Client: I have two chains to work from. The target is a PD-(D/E)XK nuclease-like domain-containing protein from Bacillales, possibly one domain of the full protein: MAKLSGEWSQAQNENLLLGSYVHAWLEGTLEQFKENNPSLFTKKGELYAQYHHANQMIQTLQEDPFIMLVLEGQKEVIATAEFAEALWKIKMDVYNPEQFRIADLKTVRDINGKHWDKNQEYVSFVEAFGYLRQMALYLEIERLWAGRDTWLEALIVAVSKCPA
The starting binder is a 91-residue minibinder: MEIFIYFPATKRSLNRLKLIEEFAEENKVDVEETKKDGFIEQKYEFEGGTLIINFLTDEDGEIIGFRLQPEESAEEVYKFLFNQPDKEEKQ
What does the site look like?

Consultant: First, a caution: the structures here, and every verdict on binding, are computed by a prediction model and are best read as reasonable guesses, not measurements. In the starting model, the binder's first strand lies along the target strand running from Glu153 to Ser160. Binder residues Glu2, Phe4 and Tyr6 pair with it through backbone hydrogen bonds. Side chains on one side of that strand reach the target's helices: Met1 and Ile3 meet a patch around Met57, Thr60 and Leu61, while Pro8 meets Leu132. Helix 1 of the binder places Arg12 and Arg16 near the target's Trp151 and Glu153. Helix 2 rests Tyr78 and Phe82 on the target's Phe66.

Client: The first variant changes helices 1 and 2: Ser13Thr, Phe82Tyr and Asn83Ser. True or false: relative to the template, it would favor binding to the target?

Consultant: False; it is predicted to disfavor binding. In the template, Phe82 covers the target's Phe66 and Leu155. As tyrosine it leaves both and lies against Glu153. Ser83 loses a light touch on Leu69, and residue 13 hardly changes. The loss of greasy contact at 82 may contribute, but three edits came together. The starting design remains the template.

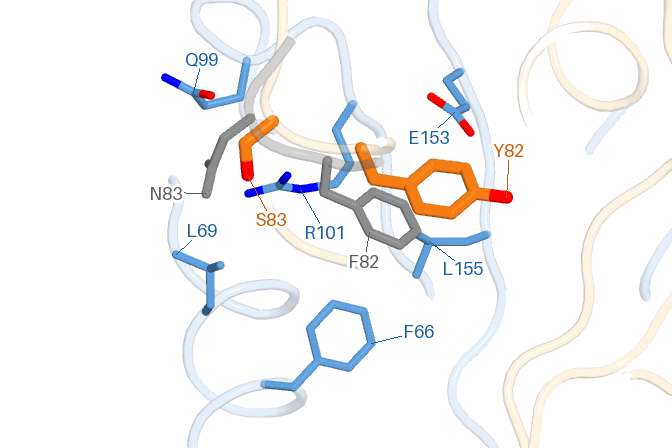
Phe82Tyr and Asn83Ser in close-up, old side chains gray, new ones orange, and target residues including Phe66, Glu153 and Leu155 blue. These views use one predicted model apiece and draw its polar contacts as dashes; the description keeps to bonds found in a majority of the models.

Client: Next, Pro8Leu at the end of strand 1, with Asp86Gln in the loop after helix 2. Would this variant disrupt binding to the target?

Consultant: No, the model expects it to enhance binding. Pro8 touches the target's Leu132 and Ala154. Leu8 keeps Leu132 and adds Met135, Ala136 and Trp151, so a longer greasy side chain plausibly fills a nonpolar pocket better. Gln86 has only slight contact with Phe100 and Glu153, where Asp86 had rested on Phe100. The edits aren't separated, but both carry forward into the template.

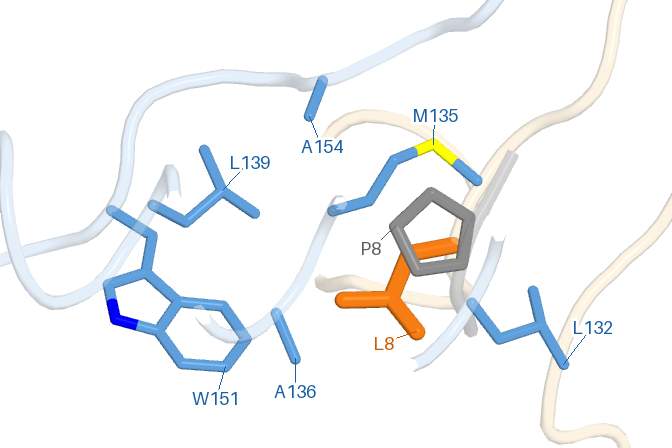
Pro8Leu beside the target's Leu132, Met135, Ala136 and Trp151.

Client: On that template, take Ile5Thr and Phe7Asp in strand 1, Phe82His in helix 2 and Glu89Ile in the tail. True or false: the variant strengthens binding to the target?

Consultant: False; predicted binding gets much weaker. Ile5 spans the target's Phe66, Ile67 and Leu155, but Thr5 keeps only Leu155. Asp7 gives up Phe7's firm contacts with Glu153 and Leu155, and His82 keeps Phe66 alone. Ile89 changes little. Smaller or polar side chains at a greasy surface are a likely cause, though no single edit can be blamed. The template stays.

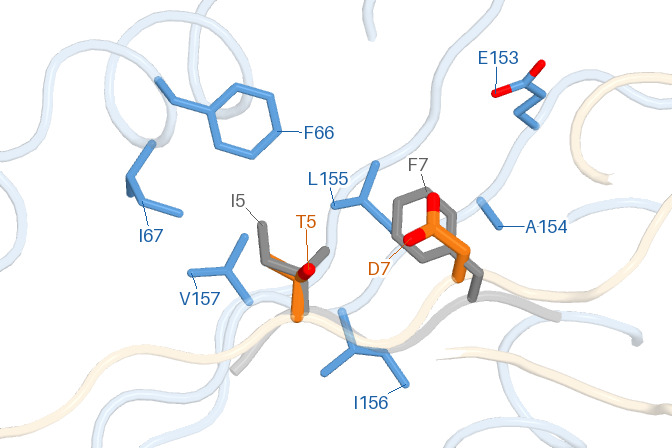
Ile5Thr and Phe7Asp, with the target's Phe66, Ile67, Glu153 and Leu155.

Client: Now Glu2Lys, Tyr6Asp and Leu8Gly in strand 1, plus Gln69Arg at the end of strand 5. Is it correct to say that this variant outperforms the template in binding the target?

Consultant: Incorrect; predicted performance is on par. That is surprising given the contacts. Asp6 loses Tyr131 and Ala158, and Gly8 loses nearly all of Leu8's grip. In return, Lys2 reaches Trp116 and Cys162, and Arg69 forms a salt bridge with Glu121. The binder also shifts on the target, so gains may offset losses, but the contacts don't settle it. Nothing carries forward.

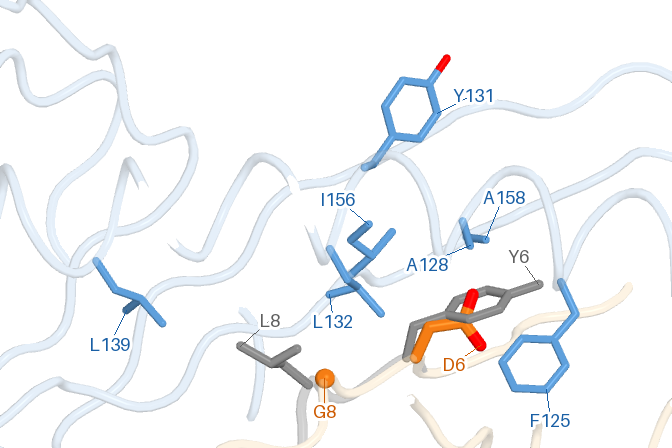
Tyr6Asp and Leu8Gly near the target's Ala128, Tyr131, Leu132 and Ala158.

Client: The next variant has Phe4Leu in strand 1, Arg16Asp in helix 1, and Phe39Trp and Glu41Arg in strand 3. Is it worth synthesizing if my goal is tighter binding?

Consultant: No, it probably binds much worse, by prediction. Arg16 forms a salt bridge with the target's Glu153; Asp16 instead places a negative charge near that same negative residue. Repulsion there is a reasonable suspect. Leu4 keeps its backbone pairing and touches Ile111 and Trp116, Trp39 still meets Phe125, and residue 41 has no steady contact either way. The edits are not isolated, and the template is unchanged.

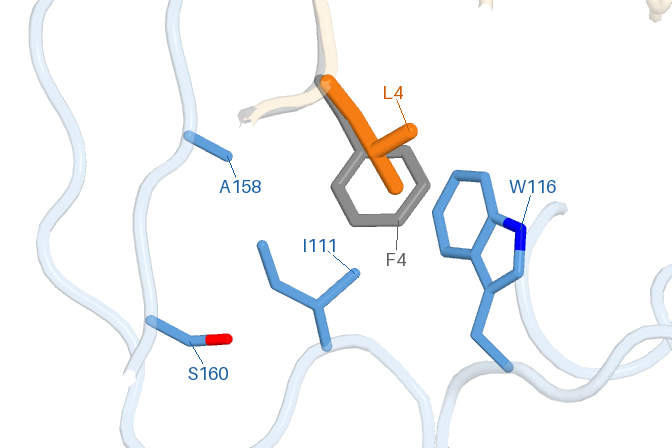
Phe4Leu, with the target's Ile111, Trp116 and Ala158.

Client: Here is a smaller set from strand 1: Glu2Lys and Leu8Gly. What is the expected affinity change?

Consultant: None to speak of, as predicted. Lys2 keeps the backbone hydrogen bond with the target's Ser160 and adds Cys162. Gly8 has no side chain to fill the space by Leu132, Met135, Ala136 and Trp151, so it only grazes the surface. A benefit at 2 could be masking a cost at 8, but this pair can't show that. The template keeps Glu2 and Leu8.

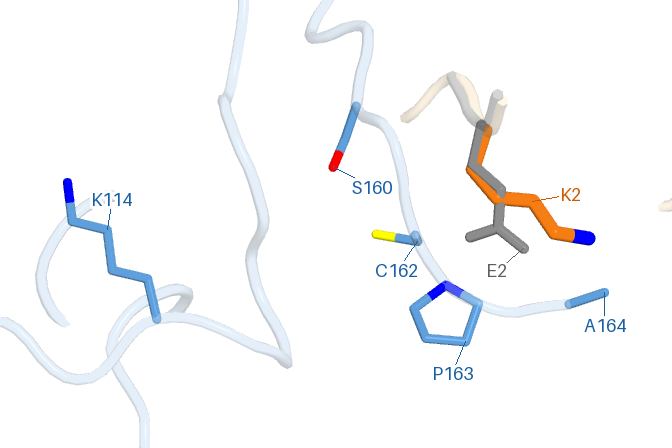
Glu2Lys near the target's Ser160 and Cys162.

Client: Consider Ser13His in helix 1, Phe82Tyr in helix 2 and Gln91Asn at the C-terminus. True or false: relative to the template, the variant would favor binding to the target?

Consultant: False; it is predicted to disfavor binding strongly. Tyr82 leaves the target's Phe66, Val70 and Leu155 for Arg101, again trading greasy cover for a more polar neighbor. His13 still rests on Glu153, and Asn91 loses only a faint touch on Asp149. Tyr6 also loses Tyr131. Which edit matters most is unresolved, and the template stands.

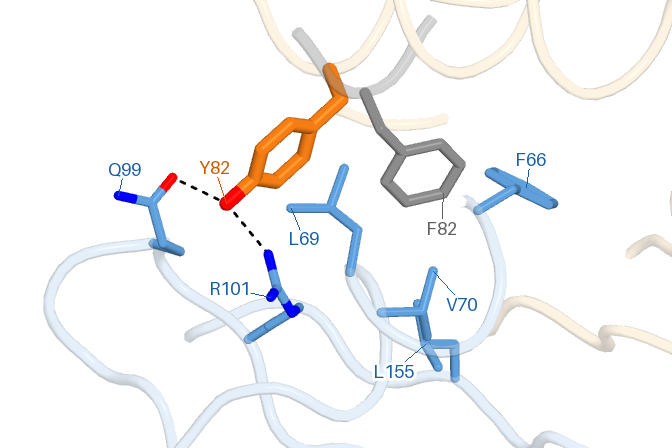
Phe82Tyr, with the target's Phe66, Val70, Arg101 and Leu155.

Client: Next come Glu2Pro and Ile3Met in strand 1, Leu56Ala in strand 4 and Glu75Asp in helix 2. Would this variant disrupt binding to the target?

Consultant: Yes, predicted binding is disrupted. Pro2 still pairs with the target's Ser160, and Met3 even gains Asp64 and Val159. The visible costs lie elsewhere: Ala56 is too short to keep Leu132, though it holds Phe125, and Asp75 sits near the like-charged Asp64. Either could contribute. None of the four edits is kept.

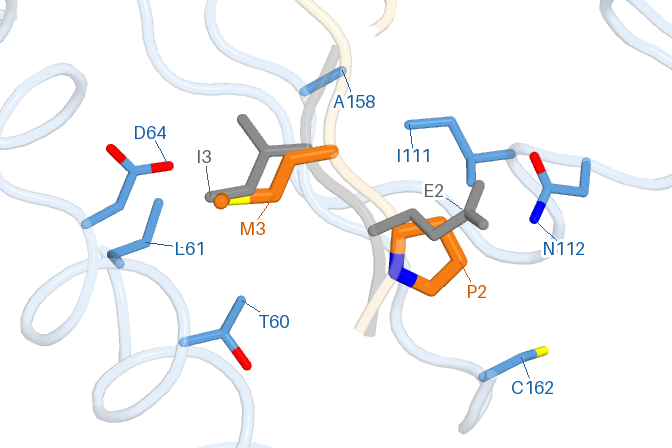
Glu2Pro and Ile3Met near the target's Thr60, Leu61, Asp64 and Ile111.

Client: Now Phe4Ser and Phe7Val in strand 1, with Glu75Ala in helix 2. True or false: the variant strengthens binding to the target?

Consultant: True, predicted binding improves. Ser4 gives up Ile111 but keeps the backbone hydrogen bond with the target's Ala158. Val7 drops Glu153 and keeps Leu155. Ala75 settles on Pro65, which Glu75 only grazed; a small nonpolar residue plausibly suits that spot better than a charged one. The gain belongs to the trio, not to any one edit. All three join Leu8 and Gln86 in the template.

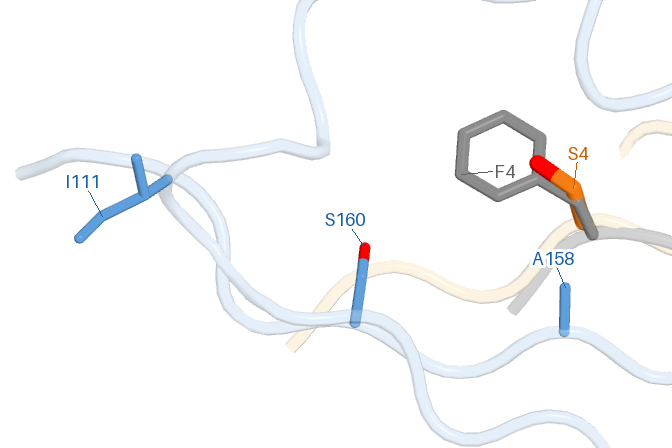
Phe4Ser beside the target's Ile111, Ala158 and Ser160.

Client: Helix 2 again: Tyr78Gln and Phe82Leu. Is it correct to say that this variant outperforms the template in binding the target?

Consultant: Incorrect; it is predicted to underperform. Gln78 still touches the target's Phe66, but without an aromatic ring. Leu82 also keeps Phe66 and loses Leu155. Losing two rings beside an aromatic target residue is a plausible reason, though the edits aren't separated. The template retains Tyr78 and Phe82.

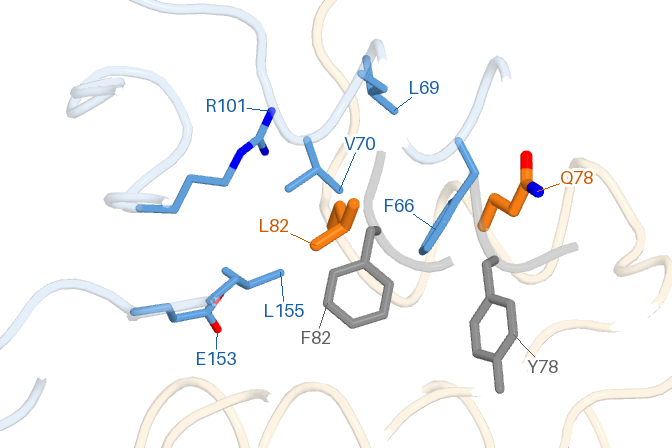
Tyr78Gln and Phe82Leu around the target's Phe66 and Leu155.

Client: Staying on helix 2, take Ala75Val and Lys79Ile. Is the variant worth synthesizing if my goal is tighter binding?

Consultant: Probably not; predicted binding looks unchanged. Val75 stays on the target's Pro65, as Ala75 did. Ile79 keeps Pro65 and Phe66 but loses Leu69. The contacts are largely preserved, which fits a flat result. The template keeps Ala75 and Lys79.

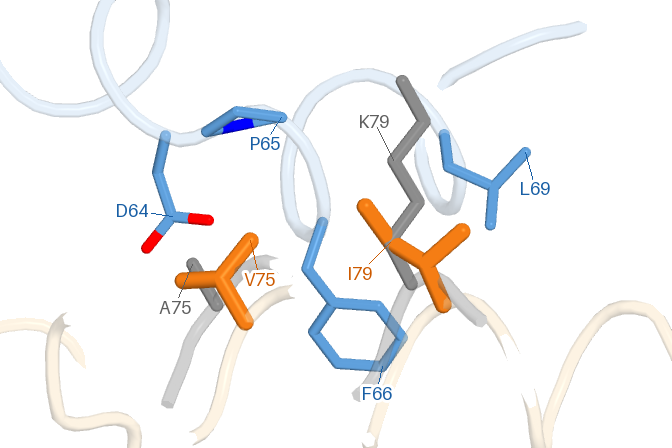
Ala75Val and Lys79Ile, with the target's Pro65, Phe66 and Leu69.

Client: Arg12Lys in helix 1 and Gly65Glu in strand 5 come next. What is the expected affinity change?

Consultant: A large decrease, by prediction. Arg12 touches the target's Phe100, Leu152 and Glu153, and its side chain hydrogen-bonds to the backbone of Trp151. Lys12 loses Phe100 and that hydrogen bond. Lysine has a slimmer end than arginine and may not cover as much. Glu65 brings a charge against Leu132, so it could share the blame. Neither edit is adopted.

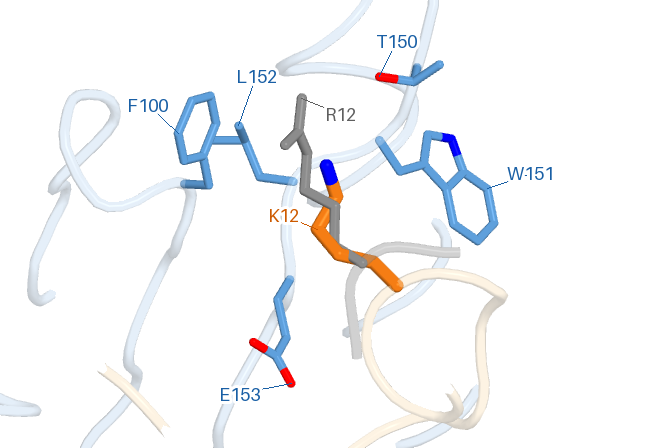
Arg12Lys near the target's Phe100, Trp151, Leu152 and Glu153.

Client: This variant combines Ile3Ala in strand 1, Thr50Val in strand 4 and Arg67Gln in strand 5. True or false: relative to the template, it would favor binding to the target?

Consultant: False; binding is predicted to be unaffected. Yet contacts vanish: Ala3 leaves the target's Thr60, Leu61 and Ile67, keeping only Val159, and Gln67 loses a salt bridge with Glu121 and a hydrogen bond to Ser124. Residue 50 touches nothing steadily in either form. The contacts don't explain why these losses cost so little. The template stays put.

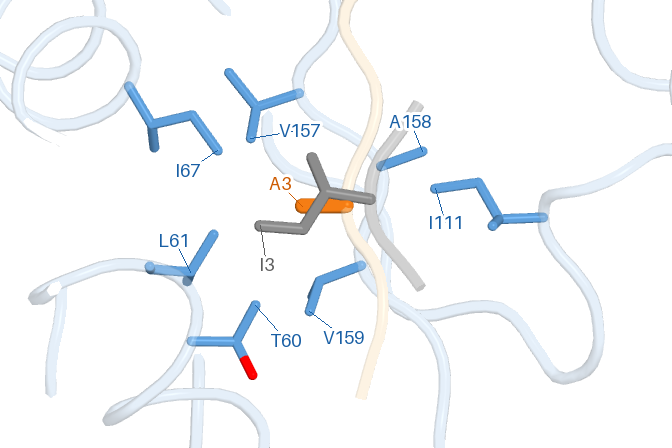
Ile3Ala, with the target's Thr60, Leu61, Ile67 and Val159.

Client: Arg12Lys returns, now with Asp37Thr in a binder loop. Would this variant disrupt binding to the target?

Consultant: Yes, the prediction is weaker binding. This time Lys12 keeps the hydrogen bond to the backbone of the target's Trp151, yet still loses Phe100, along with Leu152. Thr37 gains Tyr122. Arginine's broader end remains a sensible explanation, but Asp37Thr rides along. Arg12 and Asp37 remain in the template.

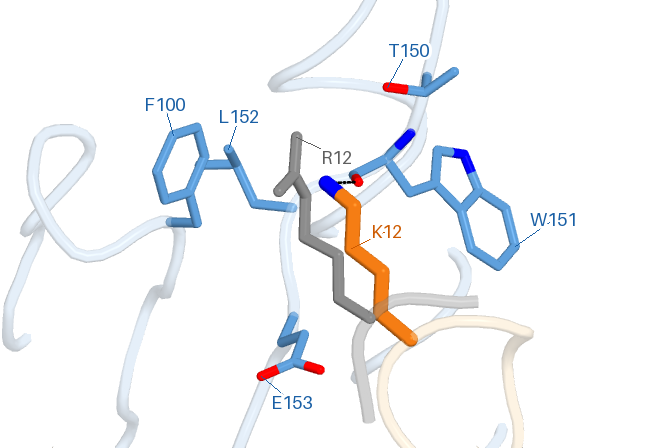
Arg12Lys in its second pairing, with the target's Phe100, Trp151 and Leu152.

Client: Next, Ser4Phe, Tyr6Asp and Val7Phe in strand 1, with Gln86Asp in the loop. True or false: the variant strengthens binding to the target?

Consultant: False; predicted binding gets weaker. Phe4 and Phe7 add contact, with Ala158 and Glu153 respectively. Asp6, however, keeps only its backbone hydrogen bond with Ile156, losing side-chain contact with the target's Ala128, Tyr131, Ile156 and Ala158. A small charged residue is a poor substitute for a ring there, which may outweigh the gains. Asp86 also loses its faint touches. The template is unchanged.

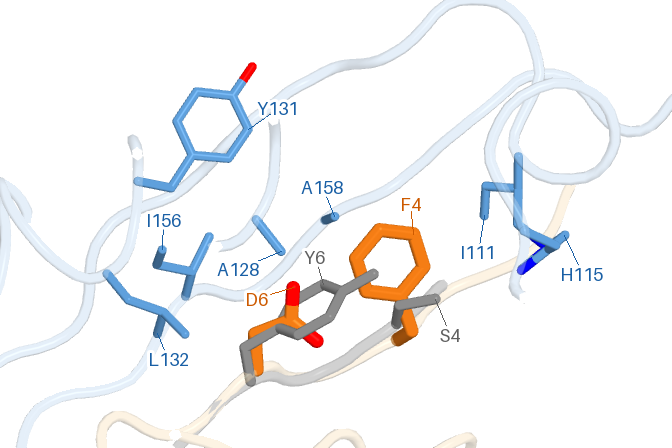
Ser4Phe and Tyr6Asp near the target's Ala128, Tyr131, Ile156 and Ala158.

Client: Now Glu2Lys and Ile5Val in strand 1, with Tyr78Phe and Phe82Tyr in helix 2. Is it correct to say that this variant outperforms the template in binding the target?

Consultant: Correct; it is predicted to outperform it. Lys2 forms a salt bridge with the target's Glu121 while keeping Ser160 and Cys162. That pairing of opposite charges is the clearest gain. Val5 narrows its contact to Leu155, Phe78 stays on Phe66, and Tyr82 this time also holds Phe66. The four edits share the credit, and all enter the template.

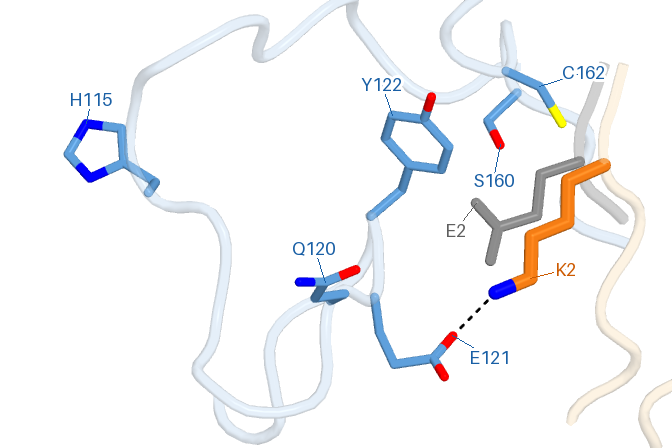
Glu2Lys, with the target's Glu121, Ser160 and Cys162.

Client: On that updated template, try Arg67Gln in strand 5 with Glu76Gln and Asn83Leu in helix 2. Is the variant worth synthesizing if my goal is tighter binding?

Consultant: No, it probably binds worse, by prediction. All three positions lose their steady contacts: Arg67 with the target's Glu121, Glu76 with Pro65, and Asn83 with Leu69. Removing a positive charge near Glu121 may matter, but the same edit sat in an earlier variant that came out level, so it can't be singled out. The template holds.

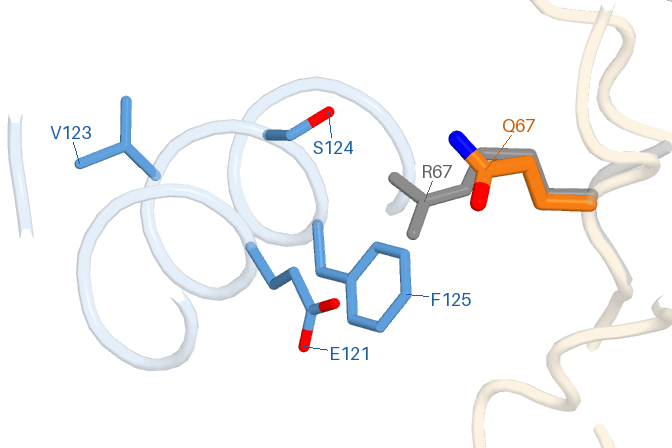
Arg67Gln near the target's Glu121, Ser124 and Phe125.

Client: Which design ends up best, then?

Consultant: The one carrying Glu2Lys, Phe4Ser, Ile5Val, Phe7Val, Pro8Leu, Glu75Ala, Tyr78Phe, Phe82Tyr and Asp86Gln. It is predicted to bind far better than the starting design, with a confidently modelled interface: MKISVYVLATKRSLNRLKLIEEFAEENKVDVEETKKDGFIEQKYEFEGGTLIINFLTDEDGEIIGFRLQPEESAAEVFKFLYNQPQKEEKQ

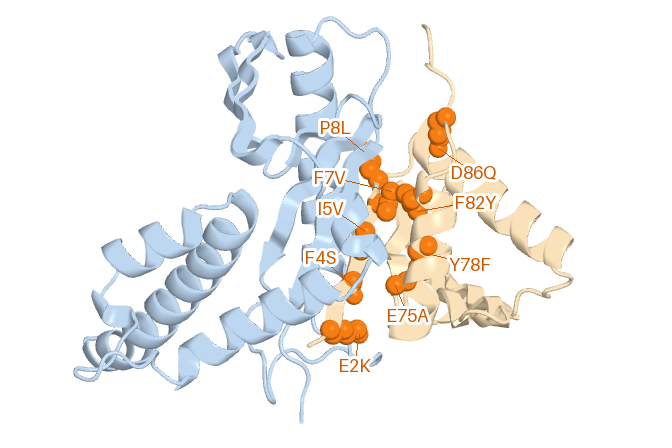
The whole final complex, target pale blue and binder pale orange, with side chains that differ from the start as orange spheres.

Client: What does this target want from a binder?

Consultant: The predictions favor a first strand that pairs with the target's 153–160 strand through its backbone. Along it, position 2 suits lysine, which was neutral beside Leu8Gly and part of a gain once it met Glu121. Position 4 can be serine. Positions 5 and 7 do well as valine; threonine and aspartate there belonged to a much weaker variant. Leucine at 8 fills the pocket by Leu132 and Trp151, though glycine's level results leave its importance uncertain. Tyrosine at 6 gives broad contact, but aspartate there was level once and worse once.

In helix 1, keep arginine at 12: both lysine variants fell, each with a partner edit. Arginine at 16 complements Glu153, so a negative charge there looks unwise. In helix 2, favor a small nonpolar residue at 75, beside Pro65, and aromatics at 78 and 82, over Phe66. Tyrosine at 82 is dependable only when it stays on Phe66; it left that residue in both weaker variants.

Avoid putting acids near Asp64 or Glu153, or polar groups where the target is greasy. And treat contact counting with care: Ile3Ala lost plenty without a predicted penalty. Most edits were tested in groups, so these are leanings rather than rules.